Student: The target is an acyl-CoA thioester hydrolase from Actinomycetota: MPAVWSAPVRFVECDQQGVAFNAHYLTWADEAVNAWWVAAGVPYGALAAWGVEYYVKATALDWSSSARYGDTVEVDAELAQLGRTSLTLALTVRVGERVCCTVRTTYVATAGGRPVPWPDEVRELVSAG

The starting antibody Fv, numbered sequentially along each chain, is: VH: EVQLVQSGAEVKKPGASVKVSCKASGYTFKYQYIYWVRQAPGQGLEWIGEINFSDGEKNFNEKFKSRATLTVDTSTSTAYLELSSLRSEDTAVYYCARGKRSLYWGQGTLVTVSS VL: DIQMTQSPSSLSASVGDRVTITCKASQNPGPYHAWFQQKPGKAPKGLIRSAGFQYSGVPSRFSGSGSGTDFTLTISSLQPEDFATYYCQQSGSVTDTFGQGTKVEIK

Predicted structure:
């Protein structure tokens, strides 16, 4: 499964033992989410044409191993759930075949500060895989 | 091409149930909603509800919630509307459609409720 | 729920006329409103979505406009095949609602 995003672990992201701080996994996940939207055909700003934004409702992370300085992390992203106003992505942060962290993030589509349905056009694009 | 093909016309007595099918072809239904709308003779369109193929999430018009059952069979790409405790005012053409502002409508299923 | 009220309920017009149908929502549905055409004995057909975008294959004489709670469908030059009933719809809440319809009769 090809990663939607990858990057080397930077020295500044690590503790004195070269282990990446847990918070950076969220940053890596967010980058992968942006890449996932672009790959689905919904580039940055495209939702604004419908007057729609999305916001994170919830994120859950589960660590199984550590990424370290000198590693290259790769993040896989898959659509896990697509409801009327919600969308959940399942992301896997890995070094090679070794899973470091799984991330499940739920987004809510909003307009004018209230939850709204995802536009039909968006639903069609993200469902095509 | 995407097609939604509905089951044939039905005649039912008051108090019975009817089950209308809507078979999709020409694409995957995953993460898509199927809408159900009806139209009584000489009347406008009335939304009944919707169901998500991927997780079975349903939303209903409150008017129908106690009598309508929406289901999907992903192996046959078929959605079903079952309406129970039929009355004469349930006589209508029942349509399935894909999406909220659908480009694809089924041909309609006439359900006639008479004694 | 957001209620949709159309006007007029019916109209008669000649080929070539400009026809305007209006729809008022009880609350702002945001971008989630649409217009449908229905000919006798046929399923509805989408015309306009998101207050202005045409569905594919819809003639250019059909246009939509509006903001807030007031939306219009305009047929710039009525053709004989435009005899039909027109419905507005909103889907910006957990429930969908339709306007009551506008029947267009061609003289």
């Amino acid at each position: 499964m090809p990663a939607v995003w990858s990057a080397p672990v930077r020295f500044v992201e690590c503790d004195q033992q070269g282990v990446a701080f847990n918070a950076h996994y969220l940053t890596w996940a967010d980058e992968a989410v942006n890449a996932w939207w672009v790959a689905a055909g919904v580039p940055y700003g495209a939702l604004a044409a419908w007057g729609v934004e999305y916001y994170v409702k919830a994120t859950a992370l589960d660590w199984s191993s550590s990424a370290r300085y000198g590693d290259t992390v790769e993040v896989d992203a898959e659509l896990a759930q697509l409801g009327r106003t919600s969308l959940t992505l399942a992301l896997t942060v890995r070094v090679g075949e070794r899973v470091c962290c799984t991330v499940r993030t739920t987004y809510v589509a909003t307009a004018g500060g209230r939850p709204v349905p995802w536009p039909d056009e968006v639903r069609e694009l993200v469902s095509a895989g | 091409e995407v097609q939604l093909v509905q089951s044939g016309a039905e005649v039912k007595k008051p108090g019975a149930s009817v089950k209308v099918s809507c078979k999709a072809s020409g694409y995957t239904f995953k993460y898509q909603y199927i809408y159900w709308v009806r139209q009584a003779p000489g009347q406008g369109l009335e939304w009944i509800g919707e169901i998500n193929f991927s997780d079975g999430e349903k939303n209903f018009n409150e008017k129908f919630k106690s009598r309508a059952t929406l289901t999907v069979d992903t192996s046959t790409s078929t959605a079903y509307l079952e309406l129970s405790s039929l009355r004469s005012e349930d006589t209508a053409v029942y349509y399935c459609a894909r999406g909220k502002r659908s480009l694809y409508w089924g041909q309609g299923t006439l359900v006639t409720v008479s004694s | 729920d957001i209620q949709m009220t159309q006007s007029p309920s019916s109209l008669s017009a000649s080929v070539g006329d400009r026809v305007t149908i209006t729809c008022k929502a009880s609350q702002n549905p945001g971008p989630y409103h649409a217009w449908f055409q229905q000919k006798p004995g046929k399923a509805p057909k989408g015309l306009i979505r998101s207050a202005g975008f045409q569905y594919s294959g819809v003639p250019s004489r059909f246009s939509g406009s509006g903001s807030g709670t007031d939306f219009t469908l305009t047929i710039s030059s009525l053709q004989p095949e435009d005899f039909a009933t027109y419905y507005c719809q909103q889907s910006g809440s957990v429930t969908d609602t339709f306007g009551q319809g506008t029947k267009v009769e061609i003289k």

Tutor: Every structure and outcome here comes from computational prediction, with no measurement of binding.

Student: What does VH serine 54 to leucine, in CDR-H2, do?

Tutor: The serine has no reliable contacts, since the starting design has no settled position on the target. Predicted affinity falls. The mutant is equally unsettled, so contacts offer no explanation.

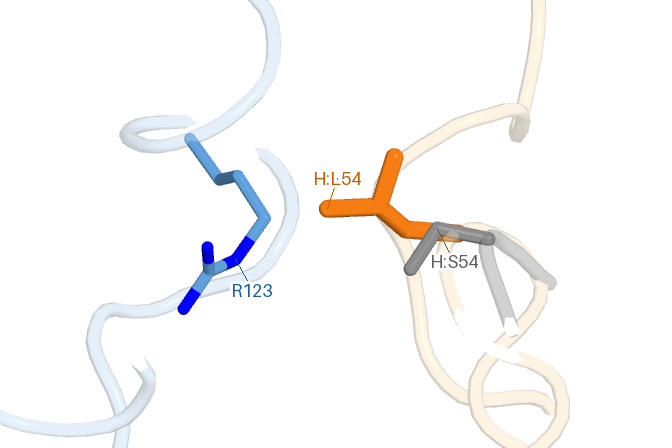
VH serine 54 to leucine near target Arg123, with the old binder overlaid on the new pose, the old side chain gray, the new orange and target residues blue. In every panel, a dashed line is a polar contact in that particular model; the text goes by what most predictions agree on, which may be fewer bonds.

Student: And VH tyrosine 33 to histidine, in CDR-H1?

Tutor: This tyrosine also lacks known partners. Against the start, predicted affinity falls, again without a dependable pose to interpret.

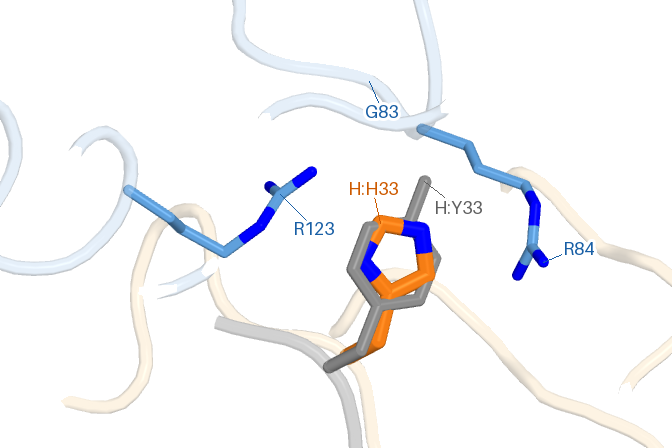
VH tyrosine 33 to histidine, with target Gly83, Arg84 and Arg123.

Student: What about reversing a CDR-L3 charge, VL aspartate 96 to lysine?

Tutor: The aspartate's contacts are unknown too. Predicted affinity falls, and the placement stays too uncertain to say why. The start remains the running best.

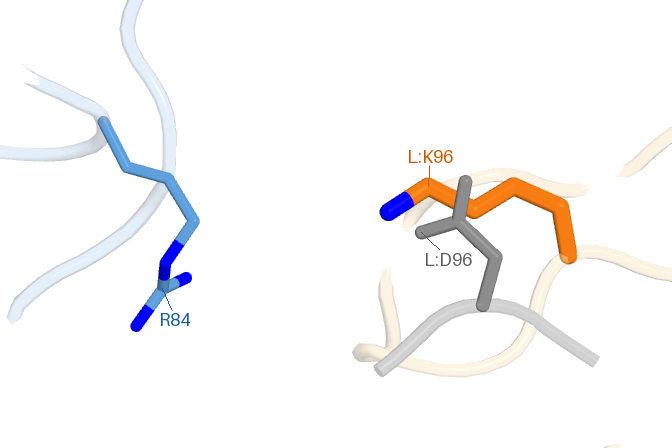
VL aspartate 96 to lysine, with target Arg84.

Student: How does VL glycine 30 to tyrosine, in CDR-L1, fare?

Tutor: The glycine has no assignable contacts. Predicted affinity rises, making this the running best, and a credible pose appears. The tyrosine lies against target Gly51 and Ala111 and hydrogen-bonds to the Gly51 backbone, while its own backbone bonds to target Arg114. The ring probably gives the loop a foothold against these small residues.

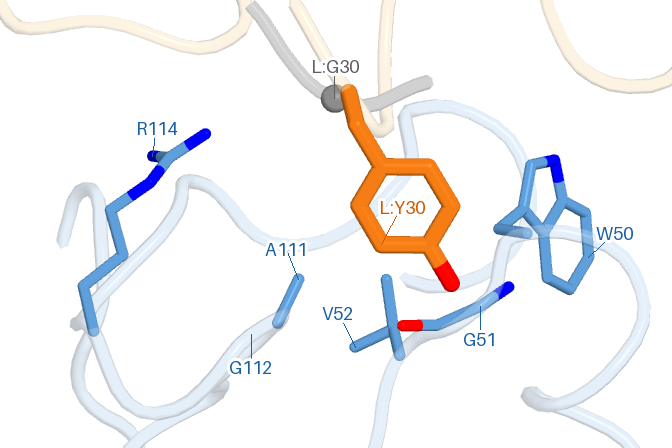
VL glycine 30 to tyrosine, with target Gly51, Ala111 and Arg114.

Student: Next is VH lysine 30 to alanine, in CDR-H1.

Tutor: The lysine only grazes target Ser127. Predicted affinity holds steady, and the running best keeps lysine. Alanine grazes the same residue, so the long charged side chain seems to add little.

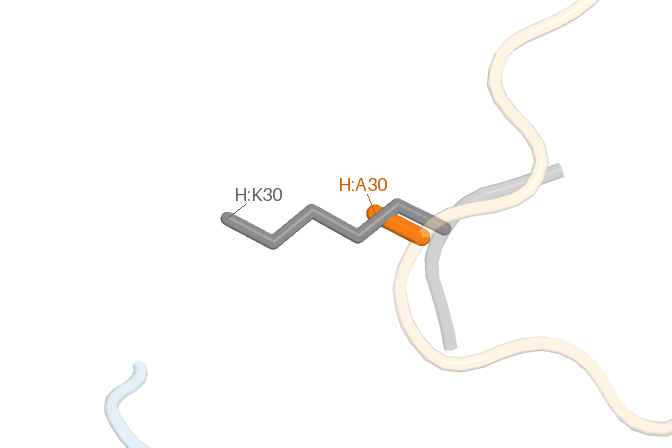
VH lysine 30 to alanine, with no target residue near enough to draw.

Student: What happens with VL tyrosine 32 to leucine?

Tutor: This CDR-L1 tyrosine rests on target Pro117 and Pro119 and hydrogen-bonds to the Pro117 backbone. With leucine, predicted affinity falls, so tyrosine stays. The pose becomes uncertain, perhaps because leucine has neither a flat face for the prolines nor a hydroxyl.

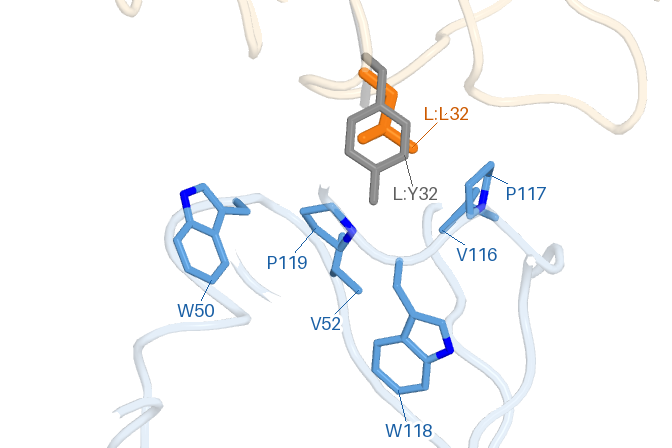
VL tyrosine 32 to leucine, with target Val116, Pro117 and Pro119.

Student: And VL glycine 92 to valine, in CDR-L3?

Tutor: The glycine's backbone hydrogen-bonds to target Arg114. Predicted affinity rises sharply, and valine joins the running best. It packs against target Arg114 and Val116, and its backbone now bonds to target Arg84. Backbone bonds also form from VL Asn28 to target Arg114 and from VH Lys100 to target Asp120. Meanwhile, VH Glu50 and Glu57 let go of target Arg84, and VL Tyr30 loses its bond to target Gly51. Valine plausibly fills a nonpolar gap and reseats the interface.

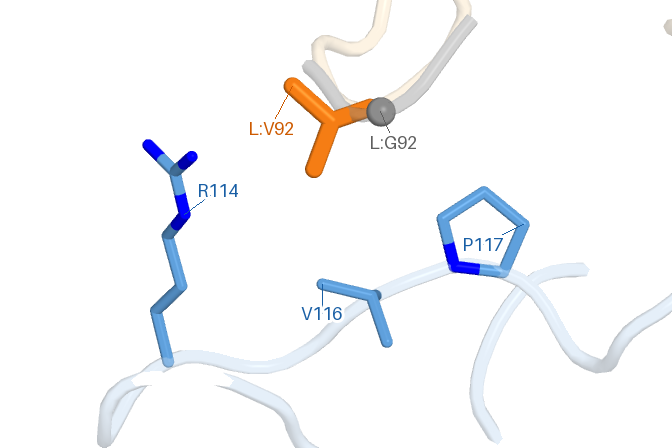
VL glycine 92 to valine, with target Arg114, Val116 and Pro117.

Student: Would VL tyrosine 32 to histidine behave differently from leucine?

Tutor: The tyrosine now covers target Val116, Pro117 and Pro119, still bonding to the Pro117 backbone. Predicted affinity falls steeply, and tyrosine is retained. Again no reliable pose survives. A ring alone appears insufficient, and both replacements may lack tyrosine's breadth and reach.

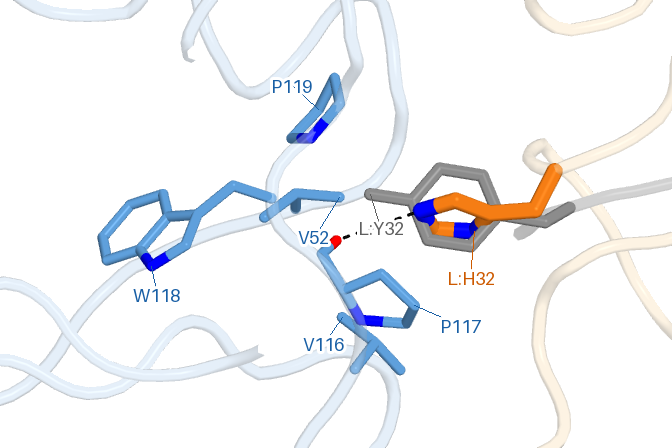
VL tyrosine 32 to histidine, with target Val116, Pro117 and Pro119.

Student: What about VL valine 92 to glutamate?

Tutor: The valine contacts target Arg114 and Val116, with a backbone bond to Arg84. There is a large fall in predicted affinity, so valine stays. Glutamate forms a salt bridge with target Arg114 but gives up valine's contacts. VL Asn28 also loses its bond to that arginine, and VL Tyr30 leaves target Ala111. Nonpolar packing seems worth more here than a charge pair.

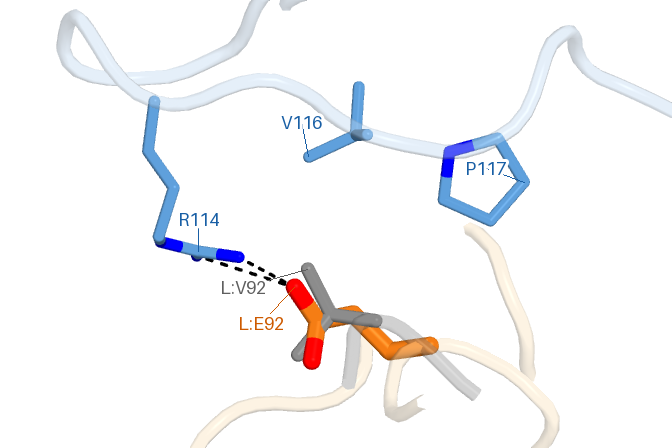
VL valine 92 to glutamate, with target Arg114, Val116 and Pro117.

Student: This step combines VH tyrosine 31 to lysine, VH asparagine 52 to phenylalanine and VL arginine 49 to histidine. What do the originals touch?

Tutor: VH Tyr31 spans target Leu79, Gln81, Leu82 and Ser127, with hydrogen bonds to the Leu79 backbone and, through its own backbone, to Arg123. VH Asn52, in CDR-H2, bonds to the target Leu82 backbone. VL Arg49, in the framework, makes a salt bridge with target Glu121.

Predicted affinity falls a long way, and all are discarded. Lysine keeps only target Leu82 and Ser127, phenylalanine trades the hydrogen bond for packing on Leu82 and Arg123, and histidine finds no stable partner. VH Arg101 switches its salt bridge from target Asp120 to Glu121. The lost polar contacts may matter, but no mutation can be singled out.

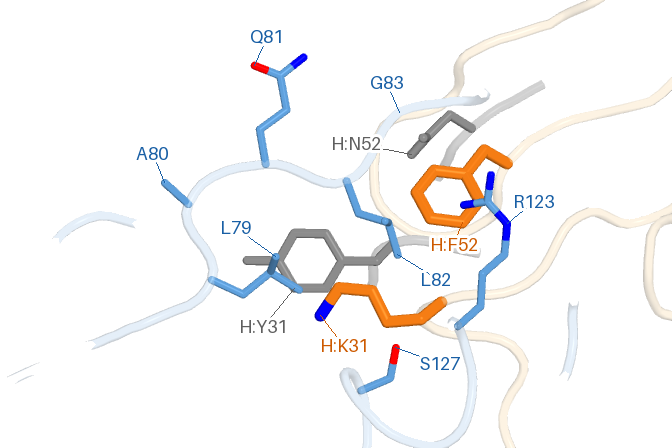
VH tyrosine 31 to lysine and asparagine 52 to phenylalanine, with target Leu79, Leu82, Arg123 and Ser127.

Student: What about VH glutamine 32 to phenylalanine, lysine 100 to histidine and arginine 101 to serine together?

Tutor: VH Gln32, in CDR-H1, leans on target Arg123 and hydrogen-bonds to Ser127. In CDR-H3, both Lys100 and Arg101 make backbone bonds to target Asp120. The arginine also forms a salt bridge with it, while the lysine sits near the like-charged target Arg84.

Predicted affinity rises, and the whole set enters the running best. Phenylalanine lies along target Asp120, Arg123 and Glu124. Histidine packs against target Pro117 and Asp120 and bonds to the Trp118 backbone. Serine touches and hydrogen-bonds to Asp120, and both backbone bonds persist. VL Phe53 gains target Trp50 and Glu121, though VH Tyr31 and VL Tyr32 shed some contacts. Closer packing and less repulsion could explain the gain, but the credit belongs to the group.

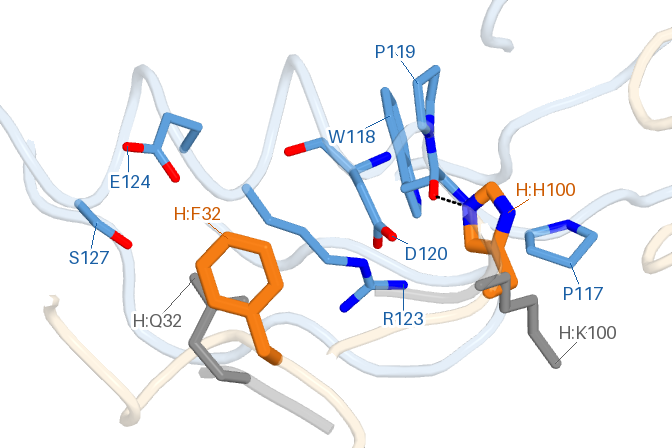
VH glutamine 32 to phenylalanine and lysine 100 to histidine, with target Pro117, Trp118, Asp120, Arg123 and Glu124.

Student: How about VH serine 54 to tryptophan?

Tutor: The serine just brushes target Leu82. Predicted affinity is essentially unchanged, and serine stays. Tryptophan covers target Leu79 through Leu82 and bonds to the Ala80 backbone. VH Glu50 regains its salt bridge to target Arg84, while VH His100 stops packing on target Asp120. The contacts don't explain why the added surface brings no benefit.

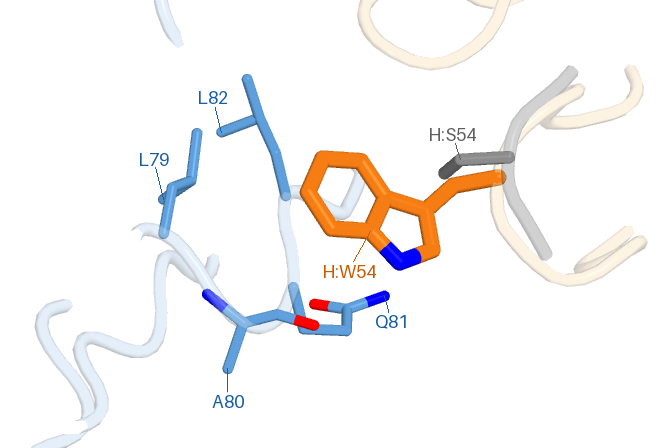
VH serine 54 to tryptophan, with target Leu79, Ala80, Gln81 and Leu82.

Student: And VH tyrosine 33 to phenylalanine?

Tutor: The tyrosine sits against target Gly83, Arg84 and Arg123 and hydrogen-bonds to the Arg84 backbone. Predicted affinity stays level, leaving the running best as it is. Phenylalanine preserves the packing, and VH Glu57 takes over the bond. The hydroxyl looks dispensable, while the earlier histidine result tentatively suggests that a larger, less polar ring matters.

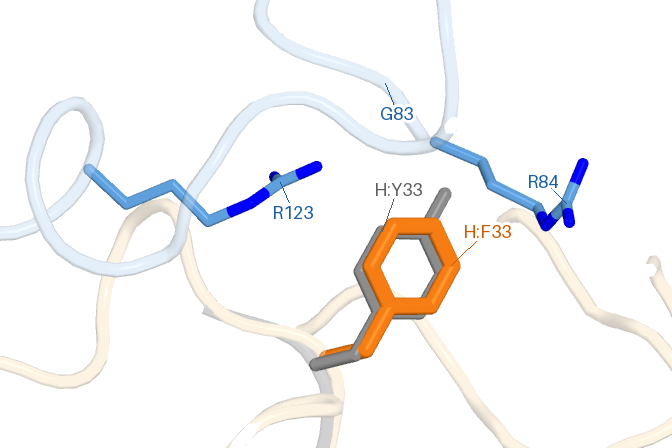
VH tyrosine 33 to phenylalanine, with target Gly83, Arg84 and Arg123.

Student: What does VL proline 31 to asparagine do?

Tutor: This CDR-L1 proline nestles against target Gly51 and Ala111. Predicted affinity falls, so proline remains. Asparagine instead touches target Trp50 and bonds to its backbone. Despite some gains elsewhere, VH His100 loses its bond to target Trp118, and VH Ser101 its bonds to target Asp120. Proline's rigidity may hold the loop in a shape that lets both chains fit.

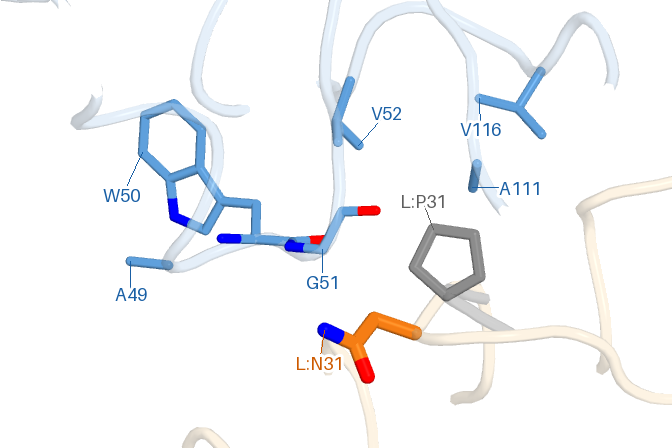
VL proline 31 to asparagine, with target Trp50, Gly51 and Ala111.

Student: Suppose VL proline 31 to asparagine comes with VH tyrosine 31 to phenylalanine and VL histidine 33 to leucine?

Tutor: The proline's partners are as before, and VL His33 has no lasting contact. VH Tyr31 packs on target Leu79, Leu82, Val126 and Ser127, with a backbone bond to Arg123. Predicted affinity falls heavily, and none is kept. Phenylalanine exchanges target Val126 and Ser127 for Gln81, asparagine touches target Trp50, and leucine finds no partner. VH Phe32 and His100 stop packing on target Asp120, and the bond to target Trp118 goes. Asparagine alone costs less, so the other mutations probably contribute, in unknown shares.

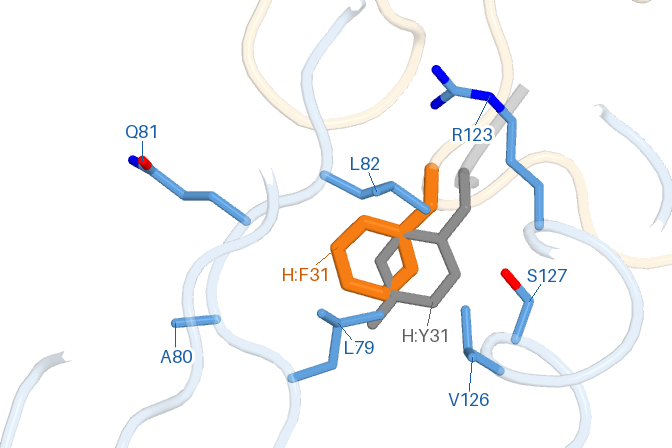
VH tyrosine 31 to phenylalanine, with target Leu79, Gln81, Leu82, Val126 and Ser127.

Student: Which design is best overall?

Tutor: The one with VL Tyr30 and Val92 plus VH Phe32, His100 and Ser101. Its interface is confidently modelled, and its predicted affinity is far above the start's: VH: EVQLVQSGAEVKKPGASVKVSCKASGYTFKYFYIYWVRQAPGQGLEWIGEINFSDGEKNFNEKFKSRATLTVDTSTSTAYLELSSLRSEDTAVYYCARGHSSLYWGQGTLVTVSS VL: DIQMTQSPSSLSASVGDRVTITCKASQNPYPYHAWFQQKPGKAPKGLIRSAGFQYSGVPSRFSGSGSGTDFTLTISSLQPEDFATYYCQQSVSVTDTFGQGTKVEIK

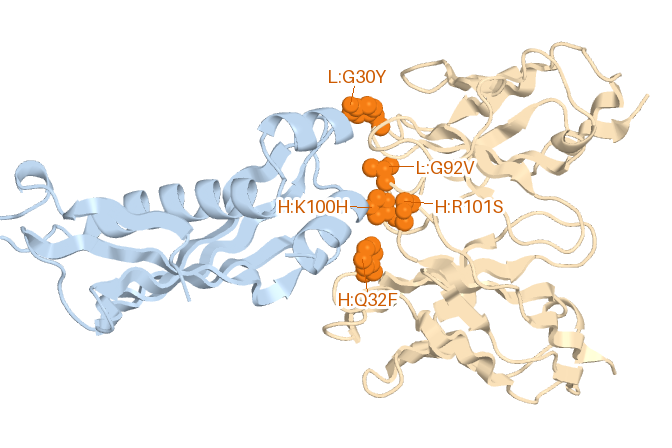
The final complex, with the target pale blue, the binder pale orange and mutated side chains as orange spheres.

Student: So what does this target want from a binder?

Tutor: The predictions favor shape-matched packing around the target loops at Gly51 and from Ala111 to Pro119. That means tyrosine at VL 30, rigid proline at VL 31, tyrosine at VL 32 to reach the target Pro117 backbone, and nonpolar valine at VL 92.

Against the target helix starting at Asp120, they favor VH Phe32, His100 and Ser101 as a set. VH 33 accepts tyrosine or phenylalanine. VH Tyr31, VH Asn52 and VL Arg49 look worth keeping, although they change only in combinations.

They disfavor leucine or histidine at VL 32, asparagine at VL 31 and glutamate at VL 92, even with its salt bridge. Extra contact is no guarantee either, as tryptophan at VH 54 shows.